The target is the preprotein translocase subunit SecD from Burkholderiales.

Target sequence: MKAEAVLPDHVNRVEIDGVSIRKGTVAAFLASARVWTDAQAAAHAREEAERDLLDTLPSLRVLGLFDVLEIRDARLRAFVDAH

Starting nanobody, numbered sequentially along the chain: EVQLVESGGGVVQPGGSLRLSCAASGFISKLNISYWYRQAAGIERELIASITSGGTTNYADSVKGRFTISRDNSENTMYLQMNSLRAEDTGLYYCVKLDIFLFAIFGIPAVWGQGTLVTVSS

Modelled complex:
């Protein structure tokens, strides 16, 4: 067991109920969403953003973000709801 | 701000039992992780047990089978039942709580209590 894994003040991730929660995971979702919805972004950047969005969804659902907030961008909302 | 107060420490003979309590004051979100750490003289702090708000527990190998972490229904009080105590269990025991909402959104670290002393000696 690594020292940084046993000291919650020094970790960037914690696991709760099988889900790994990253420090700042809401910010990660927002950053990826900005790229994913950007019509000017390169195709590979949007594809990476899509993978990143999917990676944050289990954490955000455990946090209950979408229980109290709704995504305003309709395309992104449909994508999140389908996954 | 959340404040944590440990109690229940004391002097006990090897093979004995103690029950530690951690009372929390202030608000903590329903999504949280609670921990017990201990520190013996000259040693870094050791994570010995944790419990998530969903009830999932984990234990260090050194205490597995002897110690049990639990909480009451209100989640304002957490416990550590320590059985079959050994001299090497002597140390200062800290209650620690992490609010997952504050951590995930703001990066706010866990809150630590002041500790309660456990001495296992003949």
């Amino acid at each position: 067991m690594k020292a940084e894994a046993v000291l919650p003040d020094h970790v960037n991730r914690v696991e709760i109920d099988g889900v790994s929660i990253r420090k700042g995971t809401v910010a990660a979702f927002l950053a990826s969403a900005r790229v994913w919805t950007d019509a000017q972004a390169a195709a590979h950047a949007r594809e990476e953003a899509e993978r990143d969005l999917l990676d944050t969804l289990p954490s955000l659902r455990v946090l209950g973000l979408f229980d109290v907030l709704e995504i305003r961008d309709a395309r992104l909302r449909a994508f999140v709801d389908a996954h | 701000e959340v404040q944590l107060v440990e109690s229940g420490g004391g002097v006990v003979q090897p093979g004995g039992s103690l029950r530690l309590s951690c009372a929390a004051s202030g608000f903590i979100s329903k999504l949280n992780i609670s921990y017990w750490y201990r520190q013996a003289a000259g040693i870094e702090r050791e994570l010995i047990a944790s419990i998530t708000s969903g009830g999932t527990t984990n234990y260090a190998d050194s205490v597995k089978g002897r110690f049990t972490i639990s909480r009451d229904n209100s989640e304002n009080t957490m416990y550590l039942q320590m059985n079959s105590l050994r001299a090497e269990d002597t140390g200062l025991y800290y209650c620690v709580k992490l609010d997952i909402f504050l951590f995930a959104i703001f990066g706010i670290p866990a809150v630590w209590g002041q500790g309660t002393l456990v001495t296992v000696s003949s």

All structures and binding outcomes here come from computational modelling, not from measurement.

## Variant 1

What happens when the nanobody takes threonine in place of Gly54, valine in place of Ile100, tryptophan in place of Phe101 and proline in place of Ala110?

The combination is predicted to improve binding and becomes the parent sequence. Thr54 takes over hydrogen bonding to target Asp17 from binder Thr52 and Thr56. Val100 touches target Ile16 as well as Ile21, Trp101 stays against target Leu63, and Pro110 reaches target Asp9 besides Pro8. No single change can be credited.

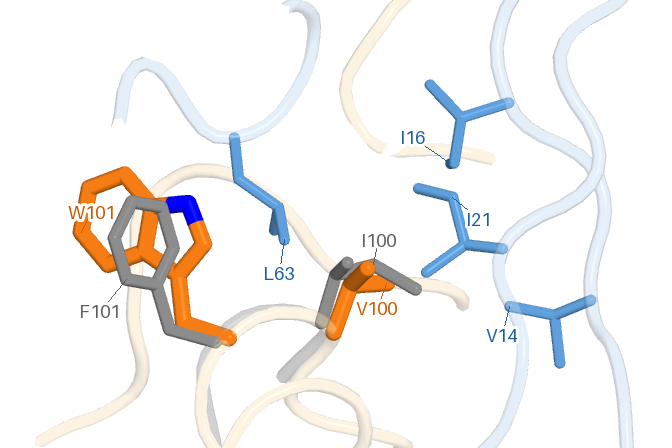
Valine in place of Ile100 and tryptophan in place of Phe101 (old side chains gray, new orange), near target Ile16, Ile21 and Leu63 (blue). Each close-up shows one of several predicted models, with close polar atoms joined by dashes; a bond that most other predictions lack is treated as absent in the text.

## Variant 2

How does the parent sequence respond to valine in place of Ile33, aspartate in place of Leu98, and leucine in place of both Val100 and Pro109?

This set is computed to be strongly unfavorable, and no reliable complex emerges. Binder Ile33 and Leu98 normally cover target Val14, so shortening one and charging the other may spoil a hydrophobic contact.

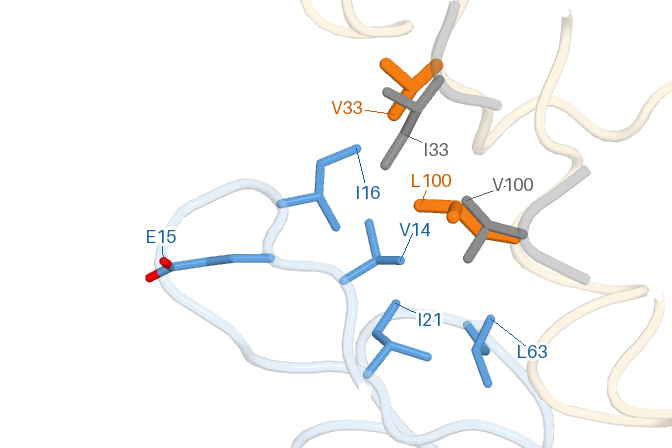
Leucine in place of Val100 and valine in place of Ile33, near target Val14, Ile16 and Ile21.

## Variant 3

What about leucine in place of both Asn32 and Phe103, isoleucine in place of Asn58 and valine in place of Ile105?

These changes are predicted to impair binding severely, leaving the nanobody's placement uncertain. The parent's Phe103 lies along target Asn12, Arg13, Val14, Arg22 and Lys23. Leucine may be unable to replace that broad ring, though the other changes could contribute.

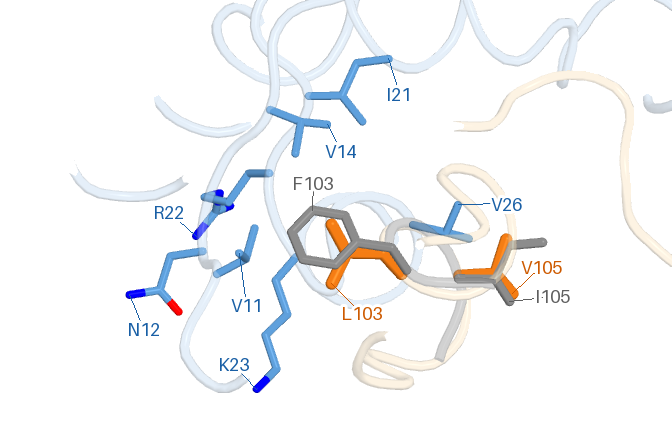
Leucine in place of Phe103 and valine in place of Ile105, near target Val14, Lys23 and Val26.

## Variant 4

What follows from glycine in place of Thr54, isoleucine in place of Val100, leucine in place of Phe103 and tyrosine in place of Pro110?

The variant is predicted to be highly deleterious, with no dependable bound structure. Gly54 and Ile100 merely restore starting residues, so suspicion falls more on the lost Phe103 ring or the bulky Tyr110.

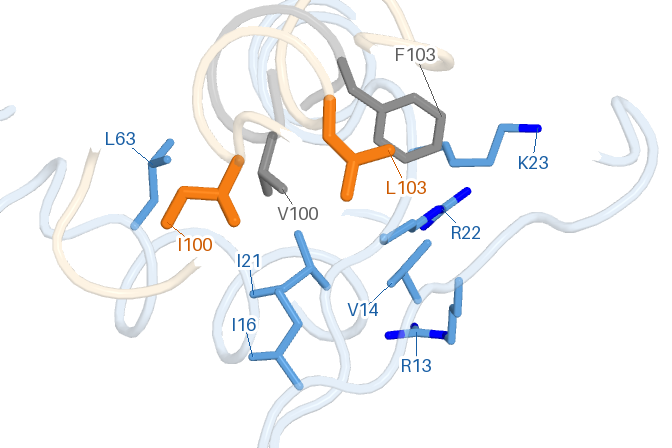
Leucine in place of Phe103 and isoleucine in place of Val100, near target Val14, Ile21 and Lys23.

## Variant 5

How does the nanobody fare with isoleucine in place of Leu31, lysine in place of Ser50 and threonine in place of Asn58?

Together they are computed to be favorable, giving a new parent sequence. The contacts do not explain why. Ile31 keeps target Leu63 but loses Ile16 and Val62, binder positions 47 and 58 lose target Met1, and position 50 has no consistent partner before or after.

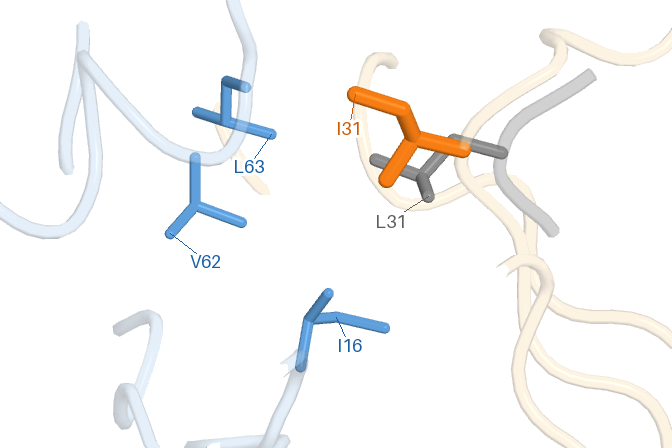
Isoleucine in place of Leu31, near target Ile16, Val62 and Leu63.

## Variant 6

What is the effect of phenylalanine in place of Trp101 and alanine in place of Pro110?

Restoring these starting residues is predicted to impair binding. Trp101 rests against target Leu63 and Leu65 and hydrogen bonds to the Leu63 backbone. Phenylalanine, smaller and lacking a ring NH, only grazes Leu63. That loss probably outweighs Ala110's new contact with target Pro8 and backbone hydrogen bond to Asp9.

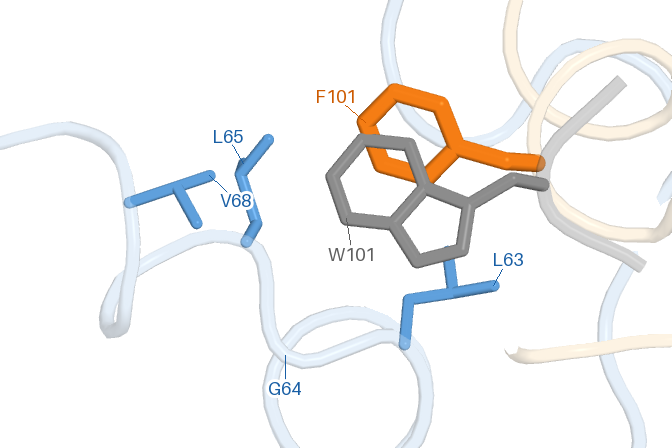
Phenylalanine in place of Trp101, near target Leu63, Leu65 and Val68.

## Variant 7

What comes of tyrosine in place of Phe103 and glycine in place of Pro110?

The pair is computed to be very unfavorable. Tyr103 gains hydrogen bonds to the backbone of target Val11, Asn12 and Arg13 but loses packing against Asn12 and Arg13. Burying a hydroxyl may cost more than those bonds repay, and glycine may loosen the binder's CDR3 loop.

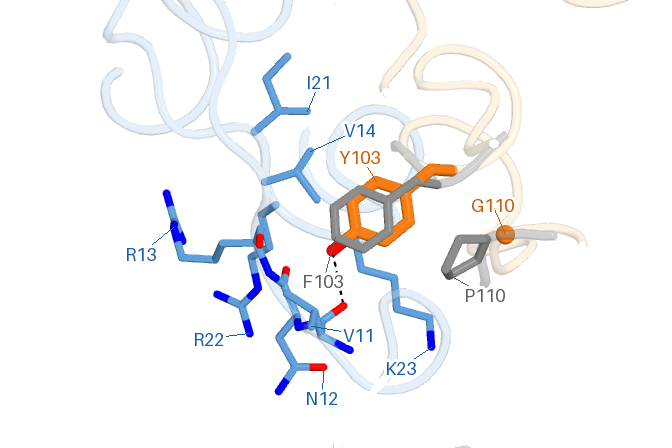
Tyrosine in place of Phe103 and glycine in place of Pro110, with target Val11, Asn12 and Arg13.

## Variant 8

How do histidine in place of Thr54 and methionine in place of Pro110 perform?

They are predicted to be strongly deleterious. His54 preserves the hydrogen bond and packing with target Asp17, while Met110 brushes target Pro8 and Val11 where this parent's proline has no stable contact. These small differences leave the large drop unexplained.

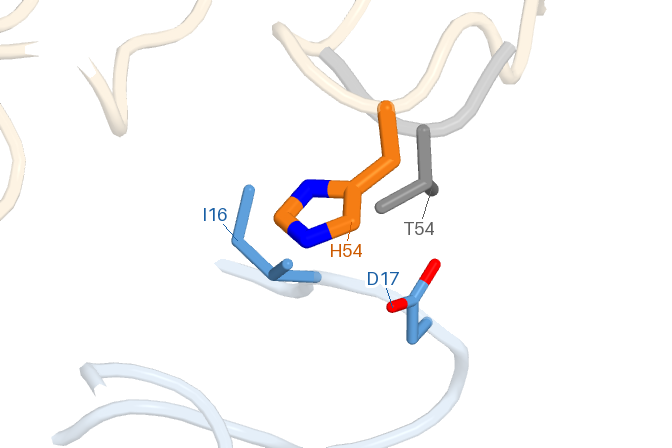
Histidine in place of Thr54, near target Ile16 and Asp17.

## Variant 9

What results from valine in place of both Ile31 and Ile105, histidine in place of Ala104 and tyrosine in place of Pro110?

Binding is predicted to be greatly impaired, and the complex cannot be modelled reliably. In the parent, Ala104's backbone hydrogen bonds to that of target Gly24, Thr25 and Val26. Such a close approach may leave no room for histidine.

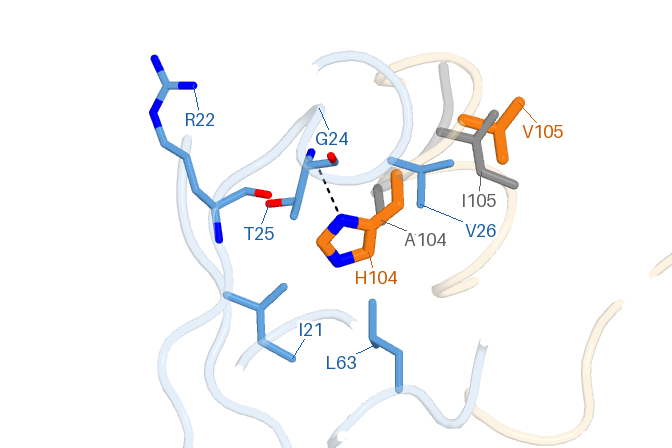
Histidine in place of Ala104 and valine in place of Ile105, near target Gly24, Thr25 and Val26.

## Variant 10

What if the changes are isoleucine in place of Val100 and tyrosine in place of Pro110?

The result is computed to be highly unfavorable, without a trustworthy binding arrangement. Val100 sits against target Val14 and Ile21, and the starting nanobody accommodates isoleucine there. Tyr110 is therefore the likelier cause, perhaps through added bulk or lost loop rigidity.

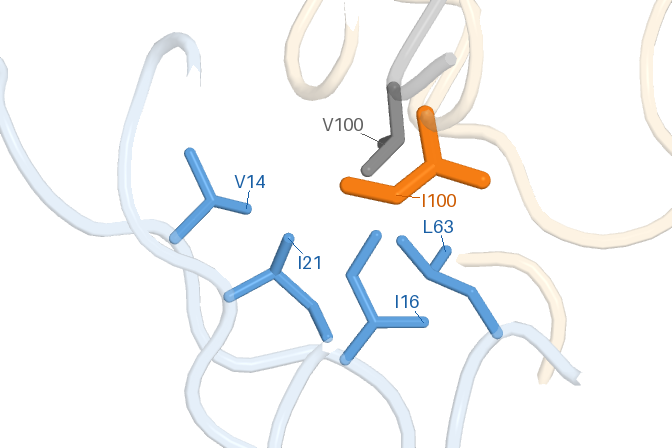
Isoleucine in place of Val100, near target Val14, Ile16 and Ile21.

## Variant 11

Where do aspartate in place of Ile31, tyrosine in place of Leu98, glutamine in place of Ala104 and tryptophan in place of Pro110 lead?

This group is predicted to be severely deleterious and yields no convincing complex. Binder Ile31 and Ala104 both touch target Leu63, a nonpolar partner that probably suits neither a charge nor a long polar side chain. The new aromatic rings could add crowding.

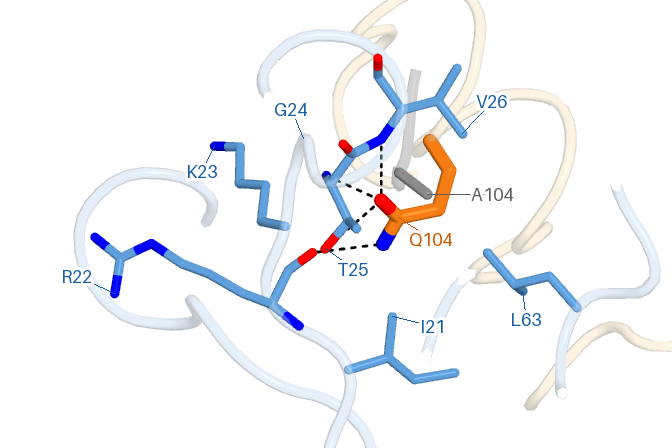
Glutamine in place of Ala104, near target Gly24, Thr25, Val26 and Leu63.

## Variant 12

What happens with isoleucine in place of both Val100 and Trp101, aspartate in place of Gly107 and alanine in place of Pro110?

The changes are predicted to impair binding sharply, and the new contacts are uncertain. Isoleucine's side chain cannot reproduce Trp101's hydrogen bond to target Leu63. Any attraction between Asp107 and nearby target Lys23 appears insufficient to compensate.

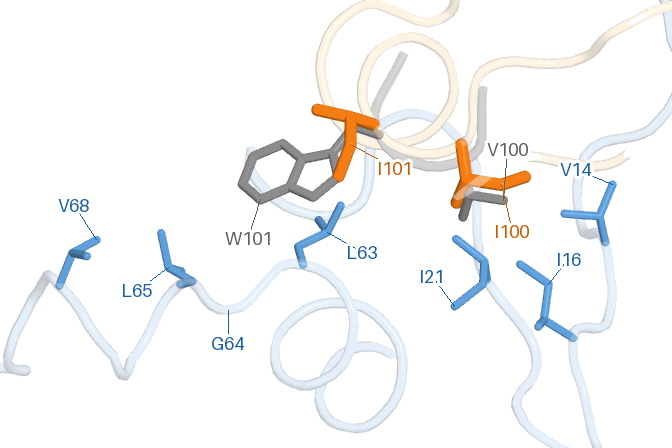
Isoleucine in place of both Val100 and Trp101, near target Ile21, Leu63 and Leu65.

## Variant 13

How does a variant with tyrosine in place of Leu98 and asparagine in place of Ala104 compare?

It is computed to be far less favorable than the parent sequence, with no clear docking position. Asparagine may obstruct the backbone pairing with target Gly24 through Val26, or tyrosine may fit poorly against target Val14.

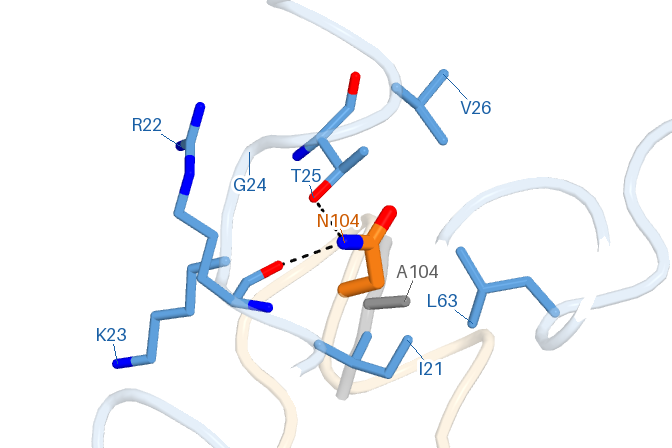
Asparagine in place of Ala104, near target Gly24, Thr25 and Val26.

## Variant 14

What about aspartate in place of both Phe103 and Gly107, leucine in place of Ile105 and tryptophan in place of Pro110?

The combination is predicted to be highly deleterious, and no credible interface forms in the model. Target Arg13, Arg22 and Lys23 might seem to invite an acid, but Phe103 packs along them and against target Val14. Aspartate probably cannot supply that surface.

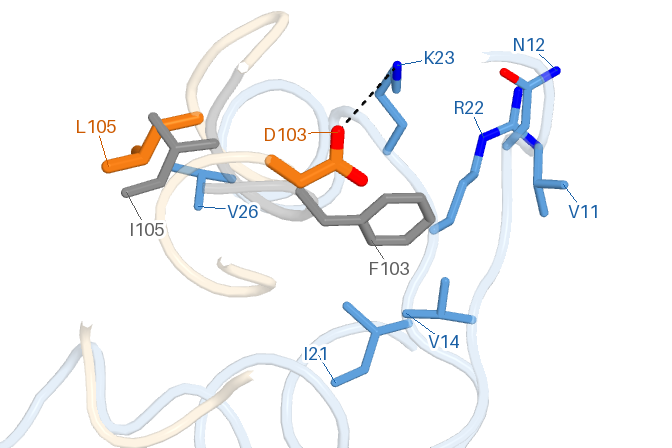
Aspartate in place of Phe103 and leucine in place of Ile105, near target Val14, Arg22, Lys23 and Val26.

## Variant 15

What do aspartate in place of Ile33 and phenylalanine in place of Thr52 do?

They are predicted to impair binding greatly, leaving the bound geometry unresolved. Ile33 covers target Val14 and Ile16, and Thr52 also meets Ile16. A charge would plausibly be costly on this hydrophobic strand, and phenylalanine may crowd it.

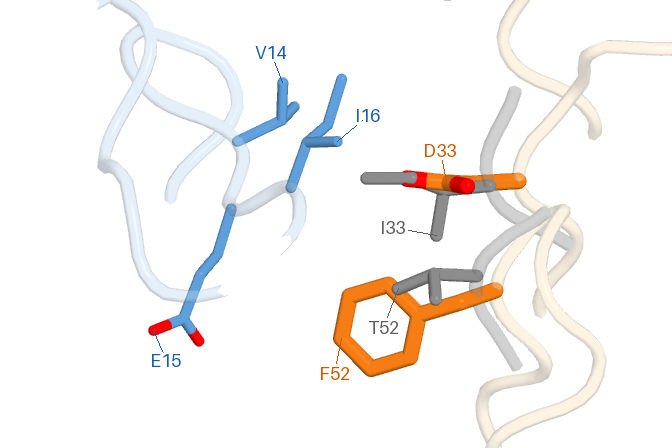
Aspartate in place of Ile33 and phenylalanine in place of Thr52, near target Val14, Glu15 and Ile16.

## Variant 16

How does the nanobody respond to valine in place of Thr54 and tyrosine in place of Trp101?

This pair is computed to be unfavorable. Valine resembles threonine in shape but lacks its hydroxyl, and the hydrogen bond to target Asp17 disappears. Tyr101 still touches target Leu63 but loses the bond to its backbone and the contact with Leu65. Either change could be responsible.

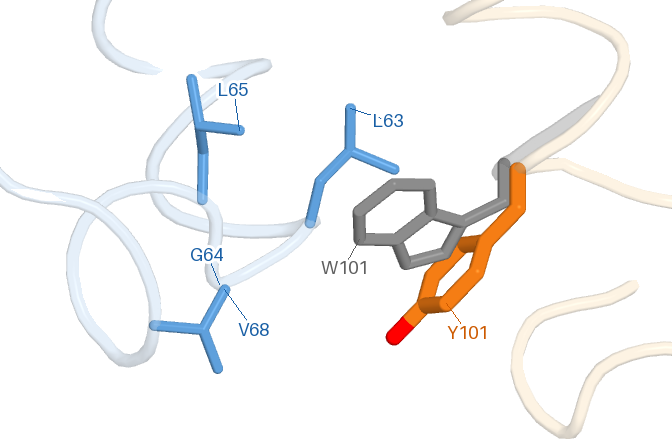
Tyrosine in place of Trp101, near target Leu63, Leu65 and Val68.

## Variant 17

What is the effect of arginine in place of Lys30 and threonine in place of Ile108?

The pair is predicted to be beneficial and joins the parent sequence. Neither position contacts the target consistently, before or after. Binder Phe103 gains contact with target Val11, so the effect may be indirect, but its cause is unclear.

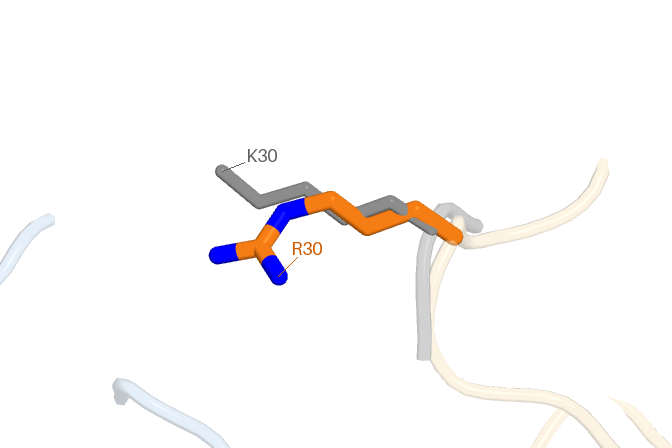
Arginine in place of Lys30, with no target residue close enough to show.

## Variant 18

What follows from leucine in place of both Ile31 and Trp101, with alanine in place of Pro110?

These changes are computed to be strongly unfavorable. Trp101, which in this parent also reaches target Val68, gives way to a leucine that only skims target Leu63. Position 31 loses Leu63 too, and binder Phe103 loses target Val11. Ala110's new backbone hydrogen bond to target Asp9 apparently cannot offset these losses.

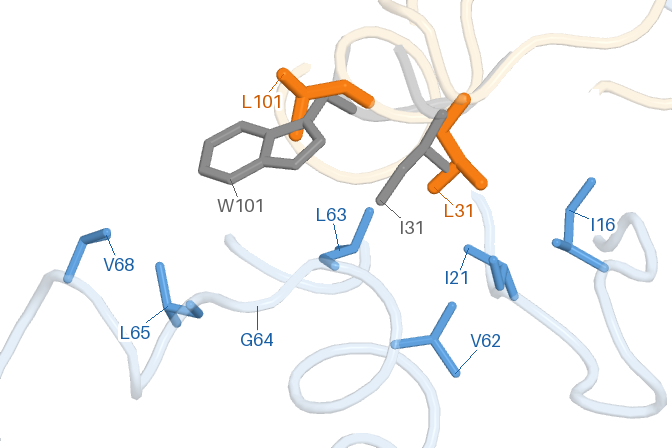
Leucine in place of both Ile31 and Trp101, near target Ile16, Leu63, Leu65 and Val68.

## What the predictions favor

Variant 17 is the best design and is predicted to bind far better than the starting nanobody. It carries the changes from variants 1, 5 and 17: Arg30, Ile31, Lys50, Thr54, Thr58, Val100, Trp101, Thr108 and Pro110.

Final sequence: EVQLVESGGGVVQPGGSLRLSCAASGFISRINISYWYRQAAGIERELIAKITSTGTTTYADSVKGRFTISRDNSENTMYLQMNSLRAEDTGLYYCVKLDVWLFAIFGTPPVWGQGTLVTVSS

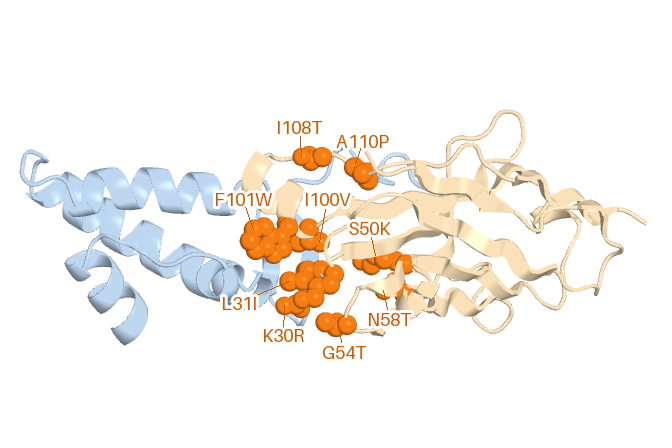
The final complex, with the target pale blue, the binder pale orange and side chains that differ from the start as orange spheres.

Every variant combines changes, so preferences at individual positions are inferences. The predictions favor an interface carried by the binder's CDR3. Tryptophan at 101 covers target Leu63, Leu65 and Val68 while hydrogen bonding to the Leu63 backbone. Phenylalanine at 103 spans target Val11 through Val14, Arg22 and Lys23. A small alanine at 104 allows backbone pairing with target Gly24 through Val26, and Ile105 lies against Val26.

Around this core, they favor aliphatic side chains at binder positions 31, 33 and 100 for the hydrophobic surface of target Val14, Ile16, Ile21 and Leu63, and threonine at 54 for target Asp17. Binder Tyr35, Tyr37, Pro110 and Trp112 meet the target loop from Leu7 to Asp9, with proline perhaps also steadying CDR3.

The predictions argue against acids at hydrophobic contacts, larger residues at binder position 104, and replacing Trp101, Phe103 or Pro110. Even swapping one aromatic ring for another, or gaining hydrogen bonds, can accompany weaker predicted binding when packing is lost.